Recognition of an N-acetyltransferase domain by a minibinder

A cysteine sits near the end of a helix in the target, an N-acetyltransferase domain-containing protein from Pseudomonadota. With neighbouring valine and aromatic side chains it forms a nonpolar patch, bordered by charged groups and exposed backbone. A 93-residue minibinder lays its second and fourth helices across this site. All structures and binding effects described here are inferred by computation, not observed in experiments.

Target sequence: MTSSGFDRAPIVETERLRLRAHTAADFEACIPMWNDPIVTRFIGGRAYTAEEVWQRVQRYAGSWALLGHGFWVIEDKISGKLVGEIGIMDAKRDMDPPFGKDRELGWALLPDAHGKGYASEALQATLEWERCVFNAPCLVCMIDPDNVPSIKLAMKFGFTERVRTTYKTVPTIQFERRRA

Starting binder: SRELTGEEAVREAEERARSDEGDAEEEENLAFQILKHGVKSPDPEEAARLLRKAADVLRIFIEKRRGAGDEDDVDQLEQMLRAVQRNLAKYEQ

A model of the two together, with the target as the first chain:
């Protein structure tokens, strides 16, 4: 049996962004990201330790190796700085209803990257990559009901509300996007 | 602001891949931009033409990187080639 997919995140470039694999060197830039209260407000609601951030970076690389998909670093092409993370995951979430076989999208951007259309640009590129590589019949995501900017972004790209529920006792909305 | 057309995206990627600074990552991106342009084409003949172009470009890059001993880059380009071939098969049935 040959490899079932990419062993690391492939390069995807946009007008202003480069989506690329996480490397060990990204650990240092990820620390302030996952300690930024704006970033973490709807992702755990707390700062993360250096150990937890390192485990996150390892998990991203592991996802590509195991599944042929995962997260990218979102890099600004001019500054070379990490401005966020975006990807396609299978988190095996213990939630009702389950996502099942549908791959899940997630994203988080640093506050300095907000208001510039970077999330939209990155999400468009991610969805185009997915269409070219997997072309799955359905993609999902979950978003806190109070995270209005992320809800608007998801809906802009064709996600529609599936159901309102909880995940680990926190309210969440499950969204779905059907292949056109 | 306006999104780049598929042709503009391919042209920009070609410029970077051919530049003095072009590397395997720029080569991979060029192939992906051609693949994307082909997948989005409403004309099946144009789609197939673009997908064949993407495959041809990838084979050239794979041989270049194999000759240079860049095995990790070869593996990644080969995965992109498989994605192109799966899409092309849709139009050759």
């Amino acid at each position: 049996m040959t490899s079932s997919g990419f062993d690391r995140a492939p390069i995807v470039e946009t007008e202003r962004l480069r989506l690329r694999a996480h490397t060990a060197a990204d650990f240092e830039a990820c620390i302030p990201m996952w300690n930024d209260p704006i970033v973490t407000r709807f992702i755990g609601g707390r700062a993360y330790t250096a150990e937890e951030v390192w485990q996150r970076v390892q998990r991203y690389a592991g996802s590509w190796a195991l599944l042929g998909h995962g997260f990218w670093v979102i890099e600004d092409k001019i500054s070379g700085k990490l401005v966020g993370e975006i990807g396609i995951m299978d988190a095996k979430r213990d939630m009702d209803p389950p996502f099942g076989k549908d791959r899940e999208l997630g994203w988080a951007l640093l506050p300095d990257a907000h208001g510039k259309g970077y999330a939209s640009e990155a999400l468009q590129a991610t969805l185009e990559w997915e269409r070219c590589v997997f072309n799955a019949p359905c993609l999902v995501c979950m978003i806190d009901p109070d995270n209005v900017p992320s809800i608007k972004l998801a809906m802009k790209f064709g996600f529609t509300e599936r159901v309102r529920t909880t995940y680990k006792t926190v309210p969440t909305i499950q969204f779905e996007r059907r292949r056109a | 602001s306006r999104e780049l057309t598929g042709e503009e995206a391919v042209r920009e990627a070609e410029e970077r891949a051919r530049s003095d600074e072009g590397d395997a990552e720029e080569e991979e991106n060029l192939a992906f931009q051609i693949l994307k342009h082909g997948v989005k084409s409403p004309d099946p003949e144009e789609a197939a033409r673009l997908l064949r172009k993407a495959a041809d470009v990838l084979r050239i890059f794979i041989e270049k990187r194999r000759g240079a001993g860049d095995e990790d880059d070869v593996d990644q380009l080969e995965q992109m080639l498989r994605a192109v071939q799966r899409n092309l098969a849709k139009y050759e049935q």

Each step mutates the reference, meaning the best binder so far, and is judged against it.

The first step combines R16T, Q33N, Q76E and A83W, and predicted binding is greatly reduced. Originally, binder Arg16 pairs with target Glu13, while binder Gln33 and Gln76 hydrogen-bond to the target backbone at Glu13 and Arg8. The variant cannot be placed reliably. Lost polar contacts or the bulk of tryptophan could be responsible, but no mutation can be singled out.

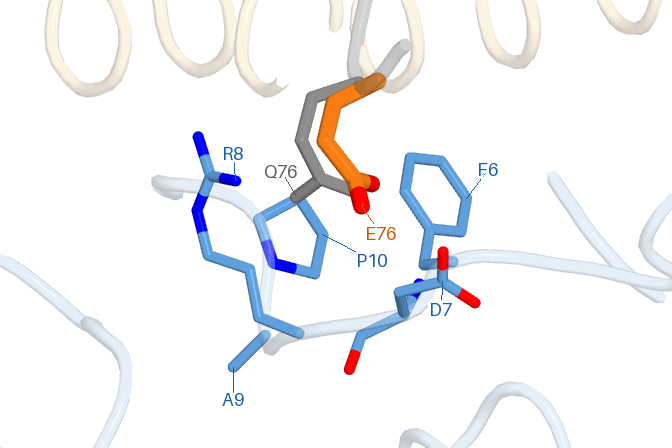
Q76E is laid onto the earlier pose, with the old side chain gray, the new one orange and target residues Phe6 to Pro10 blue. Throughout, dashed lines are the polar contacts of just the one model drawn; the text counts only contacts that most of the models share.

E3G is predicted to bind better and becomes the reference. This loop position grazes target Gln124 before and target Glu15 afterwards, contacts too marginal to explain the gain.

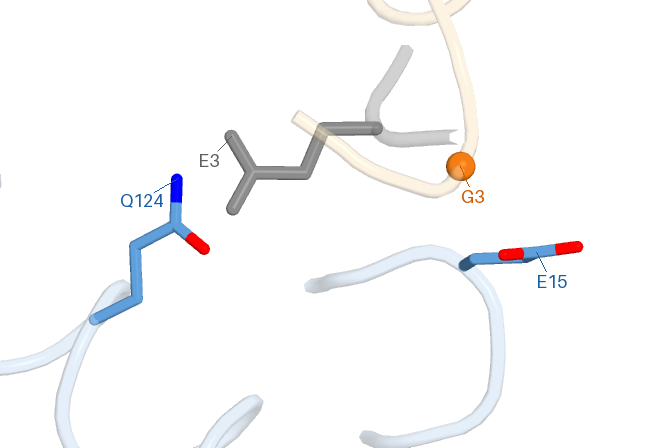
E3G is shown with target Glu15 and Gln124.

F32M brings a large predicted loss. In the reference, Phe32 of the binder's second helix rests against target Val12, Trp129 and Cys132; with methionine, no dependable arrangement emerges. A flexible chain probably fills this patch less well than a flat, rigid ring.

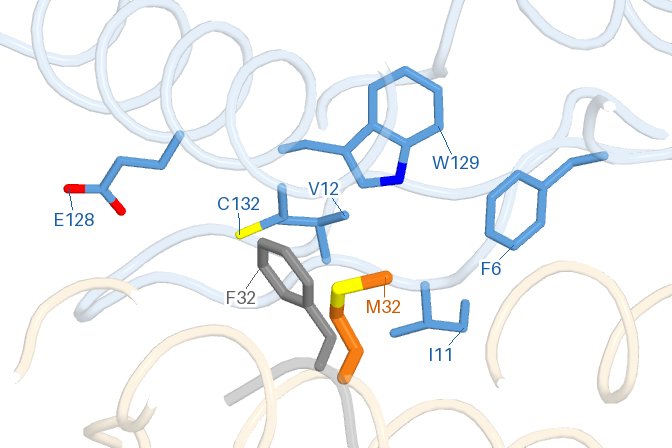
F32M is shown among target Val12, Trp129 and Cys132.

With D72A, D75R, A83V and R86K, all in the fourth helix, predicted binding is improved, and all four are carried forward. Binder Arg75 turns a like-charge encounter with target Asp7 into a salt bridge. Binder Val83 packs against target Phe6 and Val133, where alanine only brushed target Cys132. Binder Ala72 makes no lasting contact, and Lys86 lacks the arginine's hydrogen bond to the target backbone. The new charge pair and packing are plausible contributors, though this step cannot separate them.

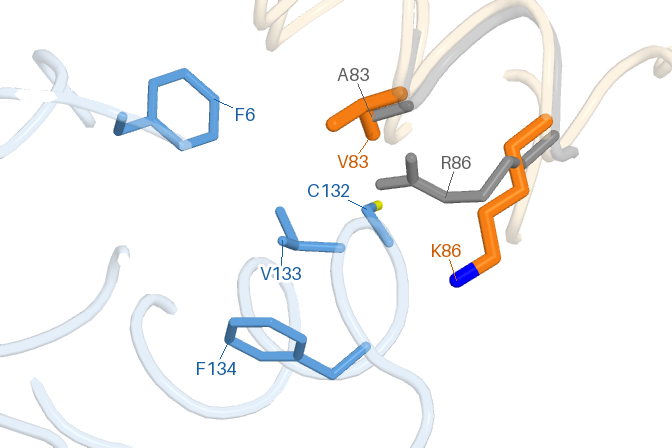
A83V and R86K appear with target Phe6, Cys132, Val133 and Phe134.

K36I leaves predicted binding about unchanged and is not kept. Isoleucine still lies against target Glu128 but cannot form the lysine's salt bridge, which suggests that this charge pair on the second helix is dispensable.

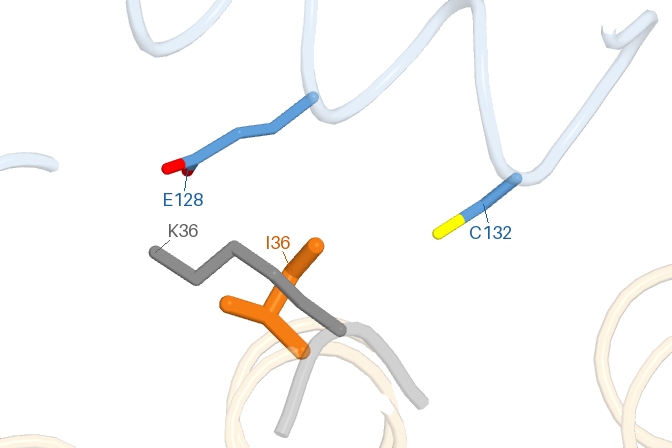
K36I is shown beside target Glu128 and Cys132.

Q76F is predicted to bind worse. The ring still touches target Arg8 but gives up the glutamine's hydrogen bonds to the target backbone at Asp7 and Arg8. Binder Asp73 also loses its salt bridge to that arginine, so the bulky ring may unsettle the surrounding polar network.

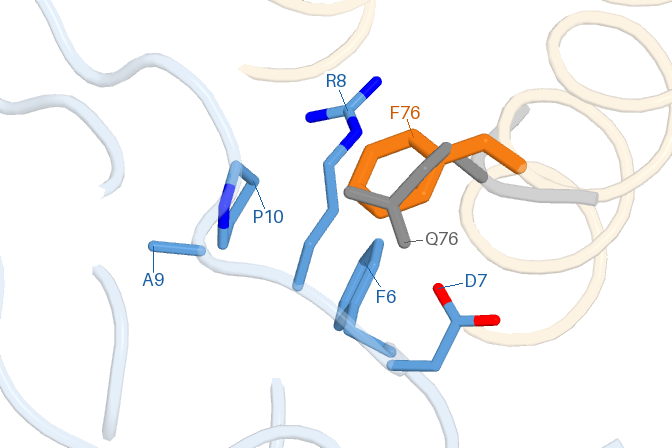
Q76F appears alongside target Phe6 to Pro10.

Together, E45A and A48I give a predicted gain and enter the reference. Both lie in the third helix, with no sustained target contact before or after. Elsewhere, binder Glu28 gains packing against target Ile11 and binder Lys86 bonds to the backbone of target Val133, while other contacts lapse. Any effect is presumably indirect.

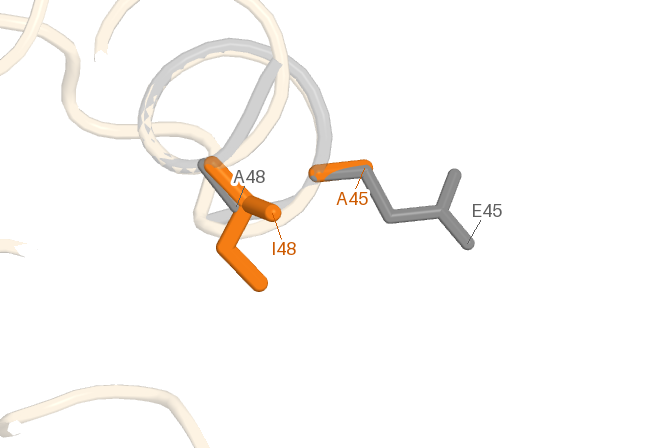
E45A and A48I are shown with no target residue close enough to draw.

L35M is predicted to be harmless but no better, so the reference stands. Methionine, similar to leucine in size and nonpolar character, preserves the second helix's contact with target Cys132.

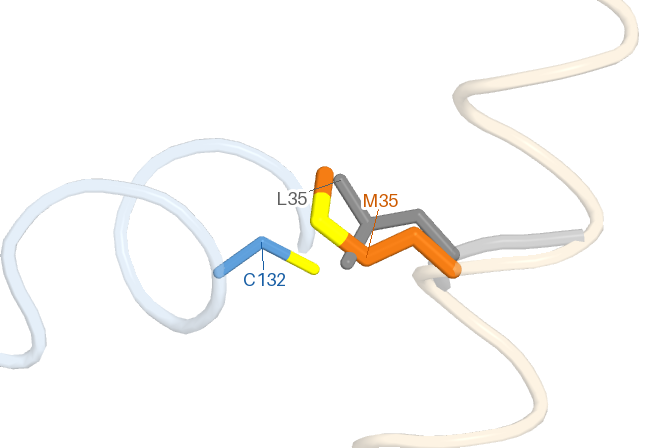
L35M is shown next to target Cys132.

L35F, at the same position, is predicted to bind far worse. The ring also reaches target Cys132, but binder Phe32 loses its contact with that cysteine, and binder Asn29 loses its bond to the backbone of target Glu13. The space apparently accepts leucine or a pliable methionine, whereas a rigid ring displaces its neighbours.

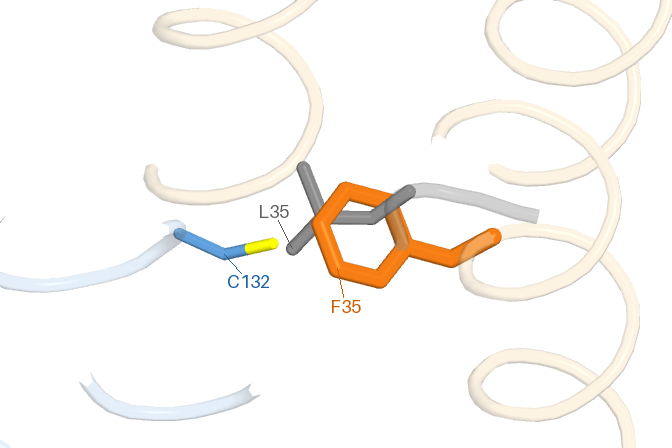
L35F is shown next to target Cys132.

Pairing Q76V with Q79Y makes little difference to predicted binding, and neither is retained. Binder Val76 packs against target Phe6 and Arg8 without the backbone hydrogen bond, and binder Tyr79 extends the contact with target Gly5 and Phe6 to Ser4. Added packing may offset the missing bond, or valine may simply fit where phenylalanine did not.

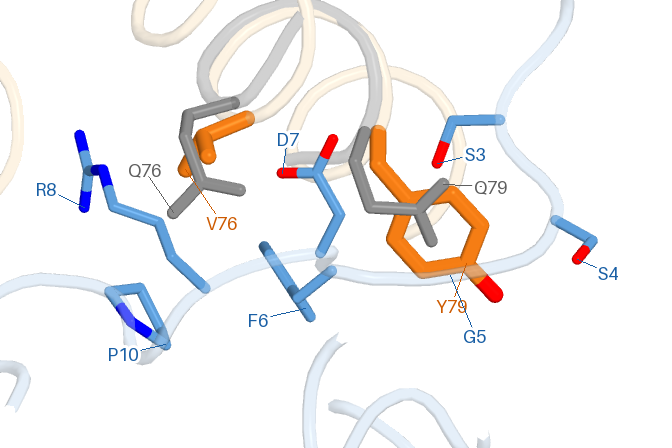
Q76V and Q79Y appear with target Ser4, Gly5, Phe6 and Arg8.

The reversion V83A is predicted to be harmful. Alanine touches target Val133 but falls short of target Phe6. This isolates one of the earlier fourth-helix mutations and suggests that valine helps by bridging these nonpolar side chains.

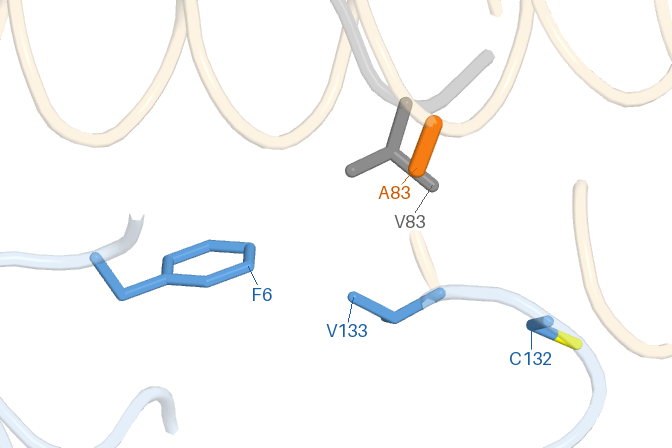
V83A is shown with target Phe6, Cys132 and Val133.

With K86I and N87M, predicted binding falls sharply. Binder Lys86 and Asn87 hydrogen-bond to the target backbone at Val133 and Cys132, respectively. Carbonyls at the end of a helix often lack partners, and nonpolar replacements cannot satisfy them. That is a likely cause, although the variant has no trustworthy pose to inspect.

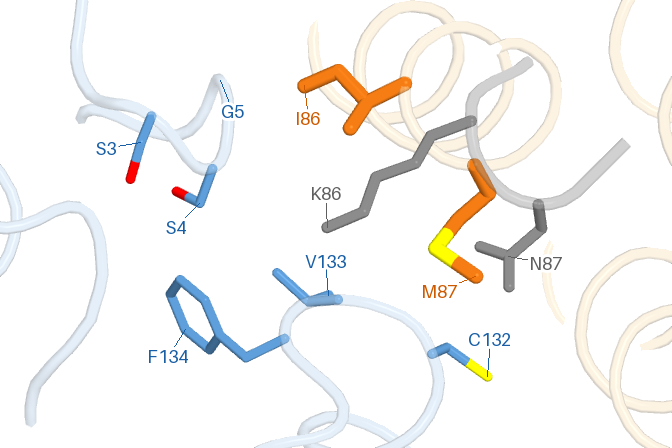
K86I and N87M appear with target Cys132, Val133 and Phe134.

Combining E28A and R82W produces a large predicted loss. Alanine surrenders a salt bridge to target Arg8, along with packing and a backbone hydrogen bond at target Ile11. The tryptophan spreads over the target's N-terminus, which arginine scarcely reached, while binder Asp73 and Gln76 let go of target Arg8. Contact with a probably mobile tail seems a poor exchange, though either mutation could be at fault.

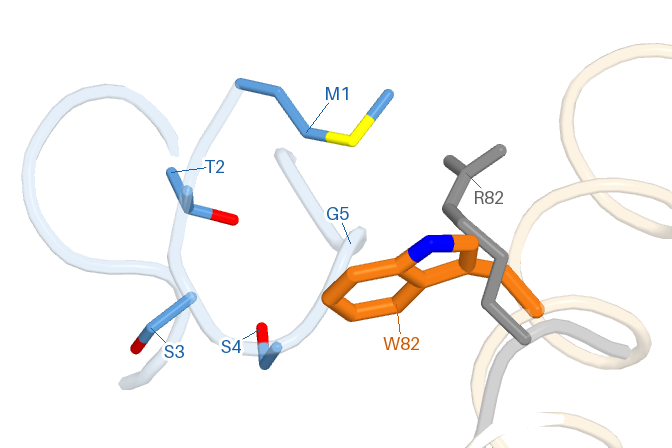
R82W is shown beside target Met1 to Gly5.

The variant carrying F32Y and R75D is predicted to bind worse. Tyrosine keeps the ring's packing partners and adds a hydrogen bond to the backbone of target Trp129. Aspartate replaces the salt bridge to target Asp7 with like charges. Repulsion is a reasonable explanation, but the tyrosine's own effect remains unknown.

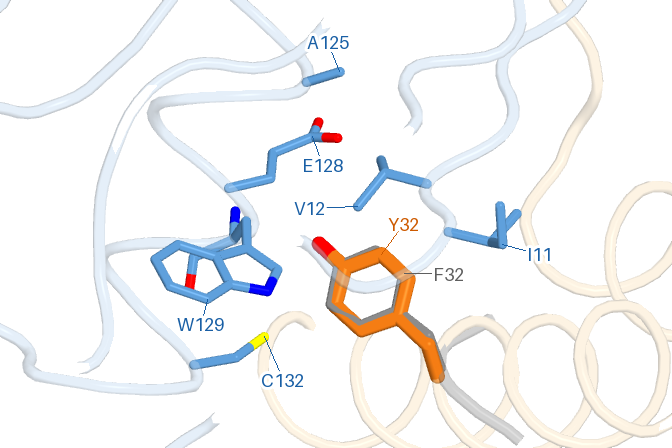
F32Y is shown among target Val12, Trp129 and Cys132.

After K86R, predicted binding is essentially unchanged, and lysine stays. Arginine only skims target Val133 instead of bonding to its backbone, so that particular bond appears to matter little.

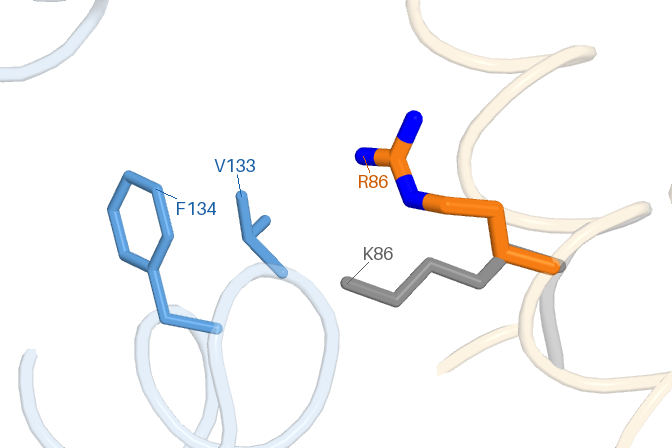
K86R appears with target Val133 and Phe134.

R2L, K36V, V39Y and N87S together are predicted to be very harmful. The binder's salt bridges from positions 2 and 36 to target Glu13 and Glu128 disappear, while binder Tyr39 maintains contact with target Arg131 and Cys132. Binder Ser87, shorter than asparagine, no longer bonds to the backbone of target Cys132. Both steps that replace Asn87 thus fare badly, although neither isolates it.

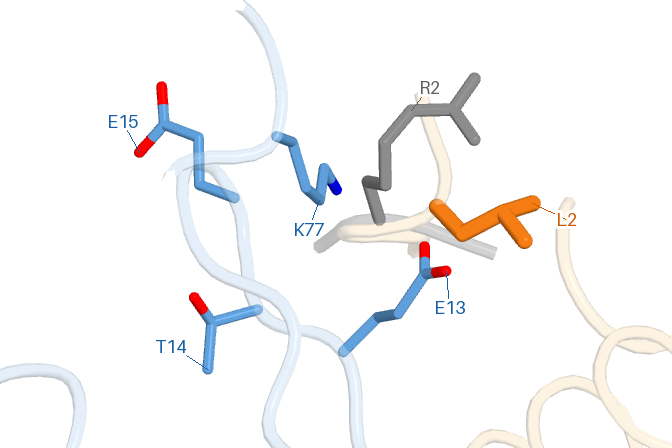
R2L is shown with target Glu13, Thr14, Glu15 and Lys77.

F32M, now made in the current reference, again reduces predicted binding, plainly but less drastically than before. Methionine touches target Pro10, Val12 and Trp129 but leaves target Cys132, supporting the inference that a ring spans this patch better.

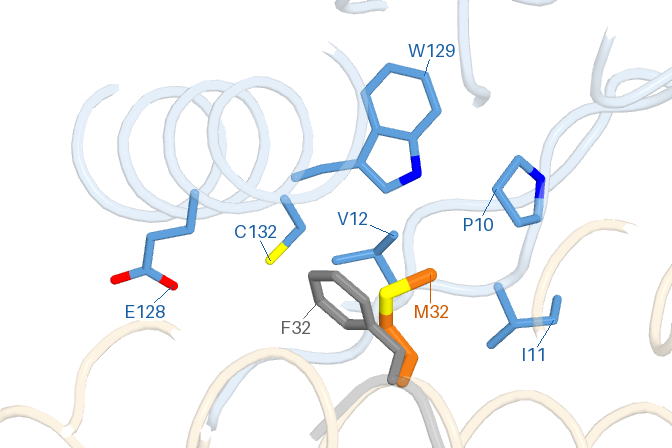
F32M appears with target Pro10, Val12, Trp129 and Cys132.

The best design overall carries E3G, E45A, A48I, D72A, D75R, A83V and R86K. It is predicted to bind far better than the starting binder, and its interface is modelled with confidence.

Final binder: SRGLTGEEAVREAEERARSDEGDAEEEENLAFQILKHGVKSPDPAEAIRLLRKAADVLRIFIEKRRGAGDEADVRQLEQMLRVVQKNLAKYEQ

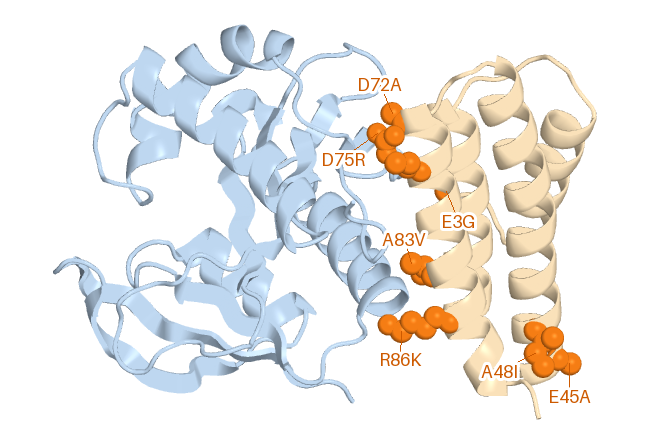
The final complex has the target in pale blue, the binder in pale orange and the side chains that differ from the start as orange spheres.

Against this target, the predictions favor a closely fitted nonpolar centre. The binder supplies a phenylalanine at position 32 across target Val12, Trp129 and Cys132, a leucine or methionine at 35 beside the cysteine, and a valine at 83 between target Phe6 and Val133.

Around that centre they favor complementary polar groups, though the evidence comes mostly from combined mutations. Binder Glu28 and Asp73 pair with target Arg8, binder Arg75 pairs with target Asp7, and the binder's amides at 29, 33, 76 and 87 engage exposed target backbone. Binder position 36 tolerates isoleucine, and 86 takes lysine or arginine. The predictions argue against methionine at 32, phenylalanine at 35 or 76 and alanine at 83, and more tentatively against an acid at 75 or the removal of the binder's Glu28 or Asn87.